Q: A phenylalanine stands out among the leucines and alanines on the helices of this target, a metal-binding protein. The binder is a 68-residue minibinder.

Target: MKKEELIHLHLLLAQLKKYCEEQGLDCDFTRYQGLSISPIEIHRSKDEHKQAIFVLATDLASMAAKKLISETDMKRESQKEQTPKARVLGL

Starting binder: SSKKRMSNFLKKVKTTLPDLLDSLRNDDAKDAHKLAMSILRELASILIEDAGYSPEDVKAMLSKFANQ

A model of the two together, with the target as the first chain:
């Protein structure tokens, strides 16, 4: 990918991060933040932006997985009996 | 509903980001762009329908990325 394309992808993922934080999701971006690489730093190397994308995407995937697991646990514990055809969490 | 859209979005992120990362490792720009656009479309829907963002602002964001 060209450097500009990597920077645009990095910016997209940073907007996803911002949105998820605004929604109050349980986010752990410690690894990404530790790199200290921002998408607006256009003078950073192509490889630095690629590394930042990889770490940020991994942190986002972990956040999504954690939220989905928490949703499942909450449904099981606070589940009121619906009909005998109860909804299955594992669809 | 907004709760269902959020859940669907999170599933999309979880399943699609690993494939996106593989595309980047393989230097497959077309596949990486396609996967990124699929996430971006799901996010755009939520921003407009659930987060109160202007459709014009969201369309501008999509156009900027699509014109790579």
């Amino acid at each position: 990918m060209k450097k500009e394309e990597l920077i645009h992808l990095h910016l997209l993922l940073a907007q996803l991060k911002k949105y998820c934080e605004e929604q109050g999701l349980d986010c752990d971006f410690t690894r990404y933040q530790g790199l200290s690489i921002s998408p607006i730093e256009i003078h950073r190397s192509k490889d630095e932006h690629k590394q930042a994308i990889f770490v940020l995407a991994t942190d986002l995937a972990s956040m999504a997985a954690k939220k989905l697991i928490s949703e499942t646990d909450m449904k099981r514990e606070s589940q009121k009996e619906q009909t005998p055809k109860a909804r299955v969490l594992g669809l | 509903s907004s709760k269902k859209r959020m859940s669907n979005f999170l599933k999309k992120v979880k399943t699609t980001l690993p494939d996106l990362l593989d595309s980047l490792r393989n230097d497959d720009a077309k596949d990486a762009h396609k996967l990124a656009m699929s996430i971006l479309r799901e996010l755009a829907s939520i921003l407009i329908e659930d987060a109160g963002y202007s459709p014009e602002d969201v369309k501008a964001m999509l156009s900027k990325f699509a014109n790579q």

How is each step judged?

A: Against the parent sequence, the best design so far. Structures and binding changes alike come from a model's prediction of each variant's interface, and none is measured.

Q: What does A29E do in the binder's second helix?

A: It is predicted to impair binding. Neither version has a reliable placement on the target, so no contact explains the difference. The starting design remains the parent sequence.

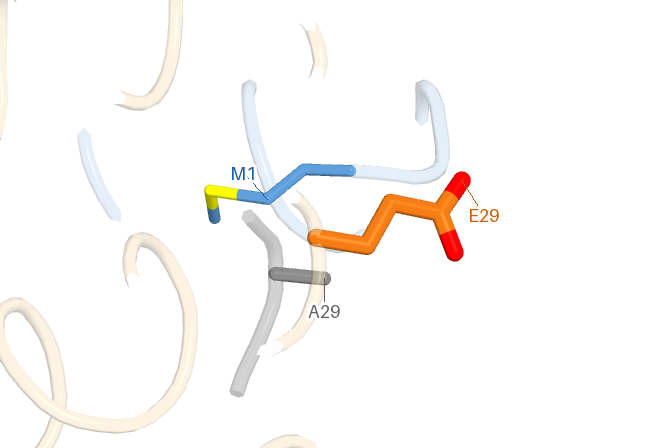
A29E is shown with target Met1, with the old side chain gray, the new one orange and target residues blue. Throughout, dashed lines are the polar contacts of just the one model drawn; the discussion ignores those that don't recur across predictions.

Q: What about L10M and L24I in the first helix, A32L in the second and F65Y in the third?

A: Predicted affinity falls. The binder still has no well-defined position, and the four effects cannot be separated. None is kept.

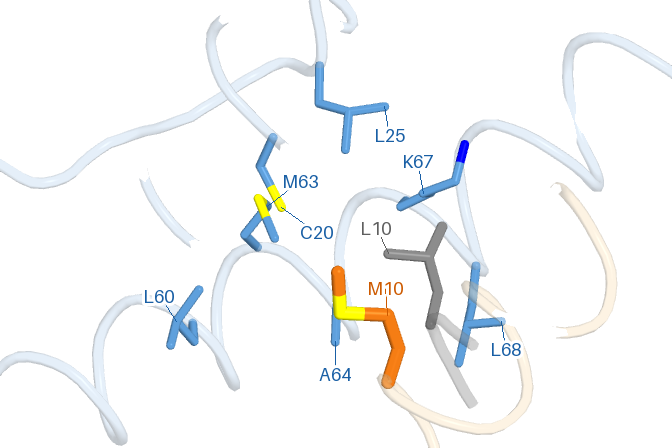
L10M is shown with target residues including Met63, Ala64, Lys67 and Leu68.

Q: And S63E, in the third helix?

A: This variant is predicted to bind worse and is dropped. It adds a negative charge, but where that charge sits relative to the target is uncertain.

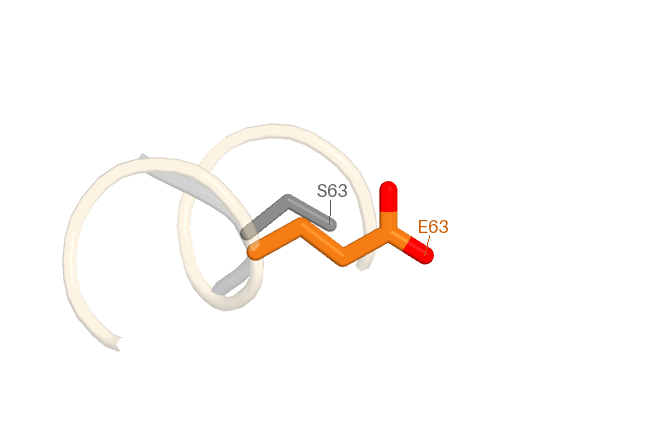
S63E is shown in an overlay, with no target residue close enough to draw.

Q: How does L21D fare in the first helix?

A: It is predicted to destabilize the complex. Aspartate is charged and suits helices less than leucine, which may matter, though there are no dependable contacts to compare. The parent sequence stands.

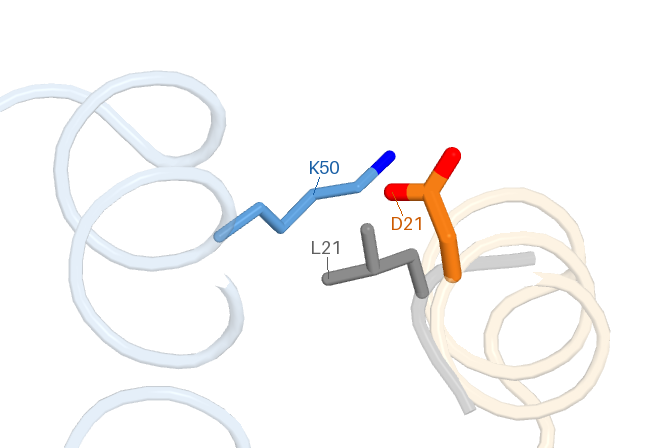
L21D is shown in an overlay with target Lys50.

Q: What happens with V13I, L17T, A36V and F65H together?

A: Predicted affinity rises sharply, and all four are carried forward. The binder now takes a definite position. On its first helix, Ile13 rests against target Leu60 and Ala64, and Thr17 against target Ala57 and Ala61. Val36, on its second, meets target Leu12 and Leu13. His65, on its third, hydrogen-bonds to target His8 and touches target Leu12.

Compact, branched side chains plausibly fit this nonpolar surface well, but no single edit can take the credit.

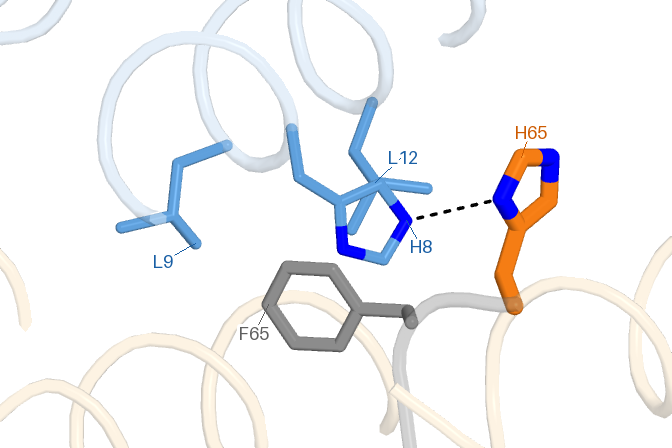
F65H is shown with target His8, Leu9 and Leu12.

Q: What follows from L10V, K14L, T17D and L21F, all in the first helix?

A: The variant is predicted to bind far worse and is discarded. In the parent sequence, binder Leu10 nestles among target Met63, Ala64, Lys67 and Leu68, Lys14 lies against target Ala65 and Leu68, and Leu21 meets target Phe54. The variant has no reliable placement. One possible cause is binder Asp17, which would put a charge against the two target alanines that threonine covers.

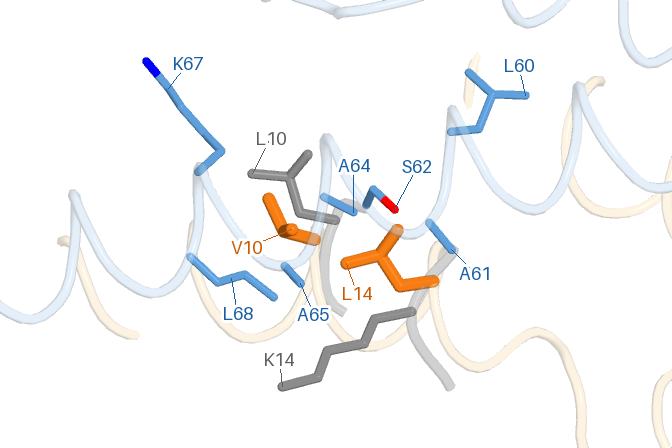
L10V and K14L are overlaid near target residues including Ala64, Ala65 and Leu68.

Q: What about Y53F, in a binder loop?

A: It is predicted to destabilize the complex severely, so tyrosine stays. Binder Tyr53 leans on target Tyr19 and hydrogen-bonds to target Glu22, whereas with phenylalanine the whole binder's position becomes uncertain. Only a hydroxyl is removed, which suggests that this polar group helps hold the present arrangement.

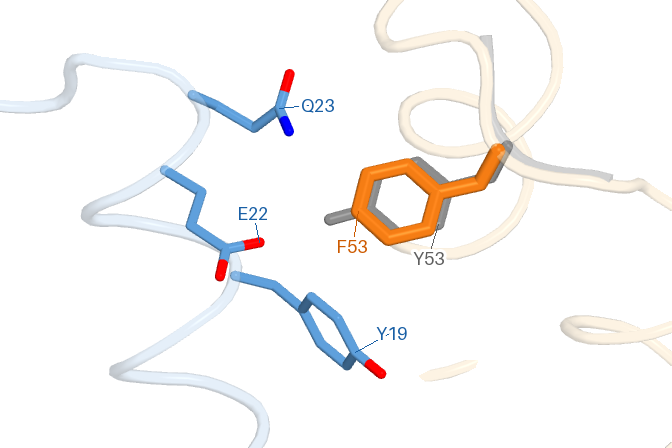
Y53F is overlaid near target Tyr19, Glu22 and Gln23.

Q: How do L10W, D27Y, A29K and L40V fare together?

A: Predicted affinity falls steeply, and none is kept. Beforehand, binder Asp27 forms a salt bridge from its loop to target Lys50, Ala29 touches target Met1 and Glu5, and Leu40 meets target Leu16. Afterward, no placement is trustworthy. Tyrosine cannot keep that salt bridge, valine has less reach than leucine, and tryptophan may crowd the space around target Ala64. Any of these could contribute.

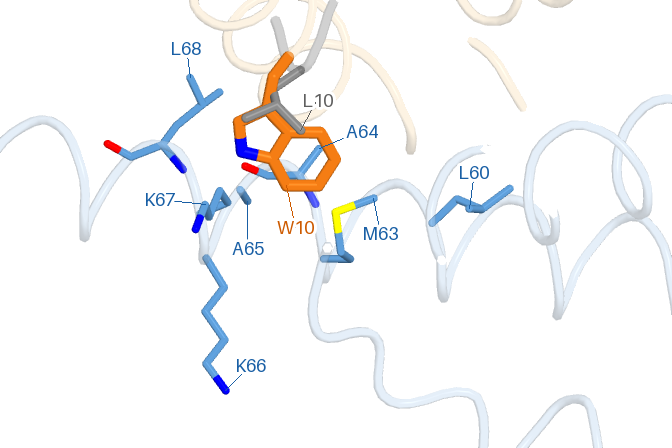
L10W is overlaid near target residues including Met63, Ala64, Lys67 and Leu68.

Q: And S7V, early in the first helix?

A: It is predicted to improve binding and joins the parent sequence. Like serine, valine only grazes target Leu68, so the benefit may be indirect. Binder Lys3 gains a salt bridge to target Glu71, and binder Leu24 reaches target Met1. Meanwhile, binder Tyr53 stops leaning on target Tyr19, and binder His65 loses a hydrogen bond to target His8.

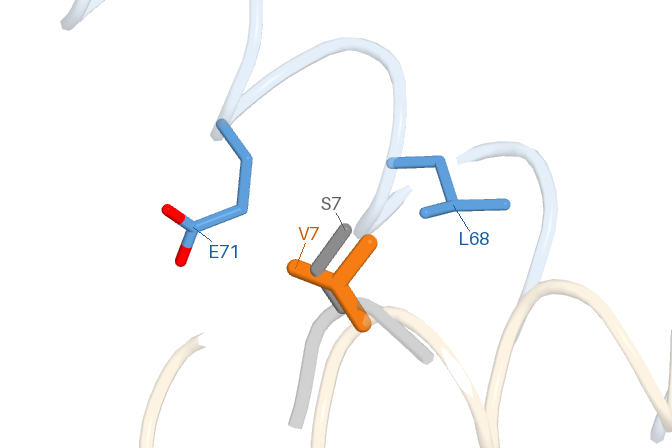
S7V is shown with target Leu68 and Glu71.

Q: H65F restores the starting residue in the third helix. What does that do?

A: It is predicted to impair binding greatly, so histidine stays. Both residues make a backbone hydrogen bond with target His8 and lie against target Leu12 and Gln15, so the contacts do not explain the loss. The step does isolate a predicted preference for histidine over phenylalanine here.

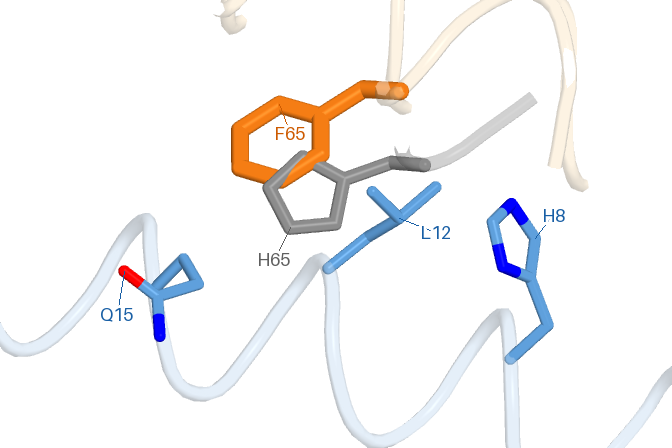
H65F is shown with target His8, Leu12 and Gln15.

Q: What about V7N, K11I, T17K and R25W along the first helix?

A: Together they are predicted to destabilize the complex strongly and are dropped. In the parent sequence, binder Lys11 rests on target Leu68 and binder Arg25 on target Phe54, while the variant cannot be placed with confidence. Lysine at binder position 17 may be too long and too charged for target Ala57 and Ala61, although, like aspartate earlier, it arrives with three other edits.

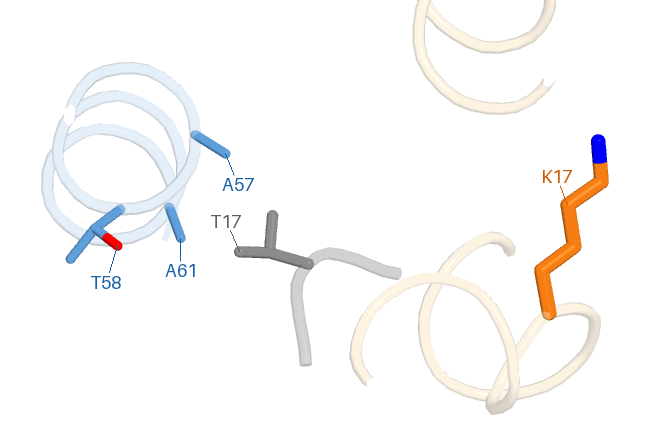
T17K is overlaid near target Ala57, Thr58 and Ala61.

Q: What does V36W do in the second helix?

A: Predicted affinity falls a long way, and valine is retained. Binder Val36 fits against target Leu9, Leu12 and Leu13, but with tryptophan the binder loses its defined position. Both residues are hydrophobic, so size is the likely problem: the large indole ring may hold the helices apart.

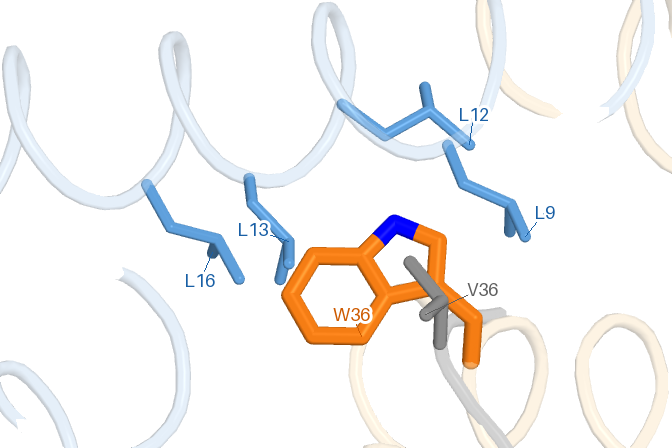
V36W is overlaid near target Leu9, Leu12, Leu13 and Leu16.

Q: How about V7R, K14V and H-bond-capable L21H in the first helix, with A51E in the second?

A: This variant is predicted to bind far better and becomes the parent sequence. Where valine only brushes target Leu68, binder Arg7 lies against it and forms a salt bridge to target Glu71, replacing the one from binder Lys3. Binder Val14 covers target Ala64 as well as Ala65. Binder His21 keeps leucine's contact with target Phe54 and adds hydrogen bonds to that residue's backbone and to target Thr58. Binder Glu51, like the alanine before it, has no consistent partner at this step.

Nearby, binder Ile13 gains target Ala61, and binder Leu24 shifts from target Met1 to Lys50. Adding polar bonds while keeping nonpolar packing may explain the gain, but the credit belongs to the group.

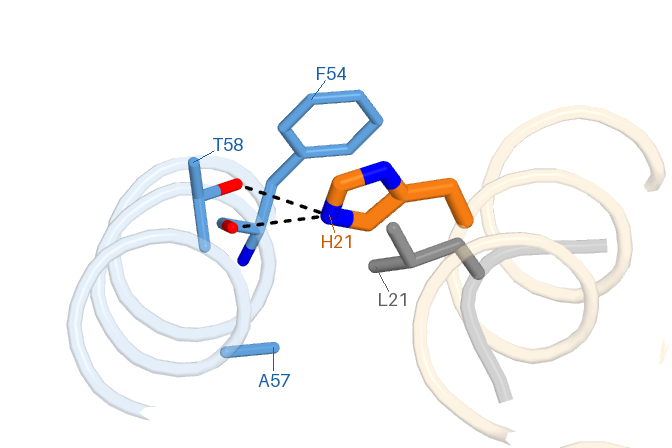
L21H is shown with target Phe54, Ala57 and Thr58.

Q: And L43R, in the second helix?

A: It is predicted to stabilize the complex and is carried forward. Both leucine and arginine rest against target Tyr19. Arginine's flat, positive tip can suit an aromatic ring, but a wider adjustment could also be responsible. Binder His33 now meets target Leu9, and binder Gln68 touches and hydrogen-bonds to target His8, while binder Met6 leaves target Tyr19.

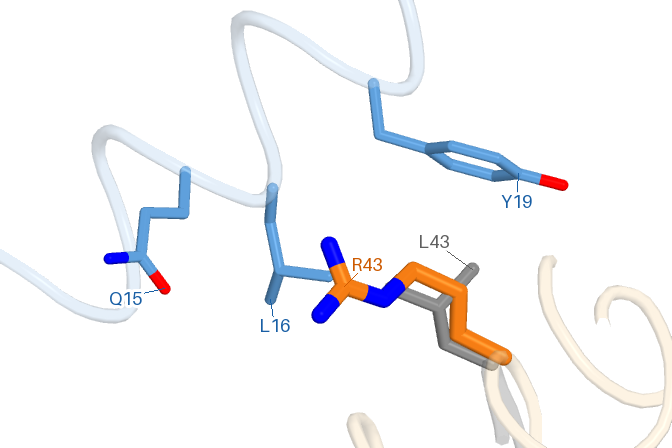
L43R is shown with target Gln15, Leu16 and Tyr19.

Q: What does K11R do in the first helix?

A: Predicted affinity is essentially unchanged, and the parent sequence keeps lysine. The charge is the same, the contact with target Leu68 becomes marginal, and binder His65 loses its backbone hydrogen bond with target His8. These differences appear to matter little overall.

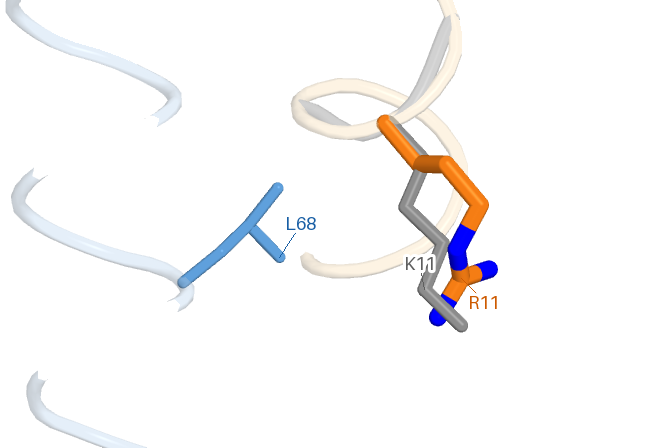
K11R is shown with target Leu68.

Q: What happens with F9I, L10K, D28N and L40I?

A: They are predicted to impair binding severely, and none is kept. On the first helix, binder Phe9 spans target Leu16, Tyr19 and Cys20, whereas isoleucine just skims Tyr19. On the second, binder Leu40 covers target Leu12 and Leu16, whereas isoleucine hardly reaches Leu12. Binder Lys10 keeps target Ala64 and Lys67 but trades Met63 and Leu68 for Leu25. Binder loop position 28 grazes target Met1 either way.

The salt bridge from binder Arg7 to target Glu71 disappears, as does a hydrogen bond that binder Glu51 by now makes to target Tyr19. Binder Met6 gains target Tyr19, Gln23 and Leu25, apparently without compensating. Thinner hydrophobic packing is a plausible cause, though no edit is isolated.

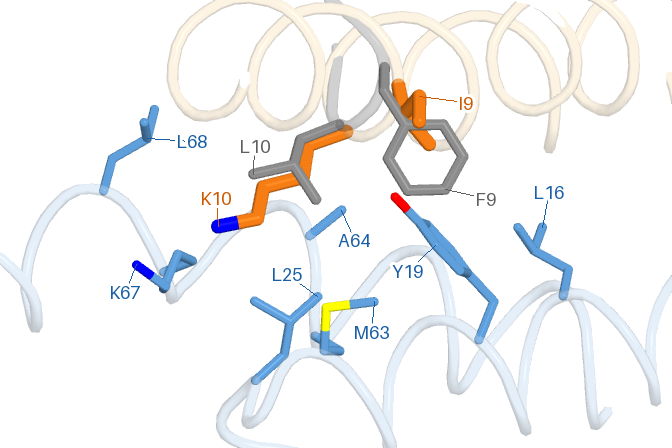
L10K and F9I are shown with target residues including Leu16, Tyr19, Leu25 and Ala64.

Q: Which design is predicted to be best overall?

A: The one carrying S7R, V13I, K14V, L17T, L21H, A36V, L43R, A51E and F65H. It is predicted to bind far better than the start, with a confidently modelled interface.

Final binder: SSKKRMRNFLKKIVTTTPDLHDSLRNDDAKDAHKLVMSILRERASILIEDEGYSPEDVKAMLSKHANQ

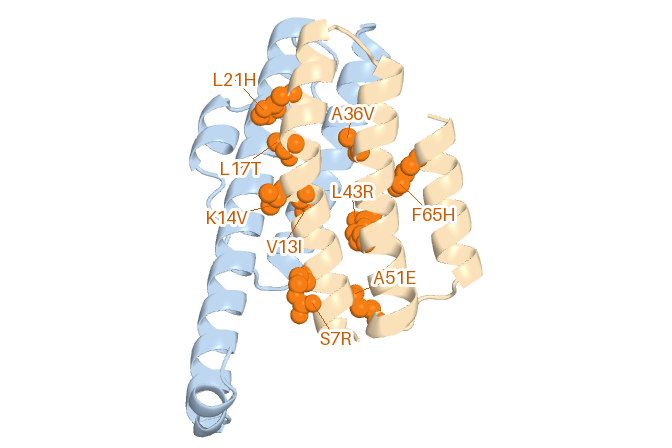
The final complex is shown with the target pale blue, the binder pale orange and side chains that differ from the start as orange spheres.

Q: What does this target want from a binder?

A: The predictions favor a closely fitted, mostly nonpolar center. Binder Leu10, Ile13, Val14 and the small, uncharged Thr17 follow the target helix from Ala57 to Leu68. Binder Phe9, Val36 and Leu40 supply aromatic and aliphatic packing along the target helix from Leu9 to Cys20.

Around that center they favor matched polar groups: binder Arg7 and Asp27 opposite target Glu71 and Lys50, binder His21 at target Phe54 and Thr58, binder Arg43 on target Tyr19, and binder His65 beside target His8.

Single edits argue against tryptophan at binder position 36 and phenylalanine at 53 or 65. Less directly, grouped edits argue against a charge at binder position 17 and against replacing binder Phe9, Leu10, Asp27 or Leu40.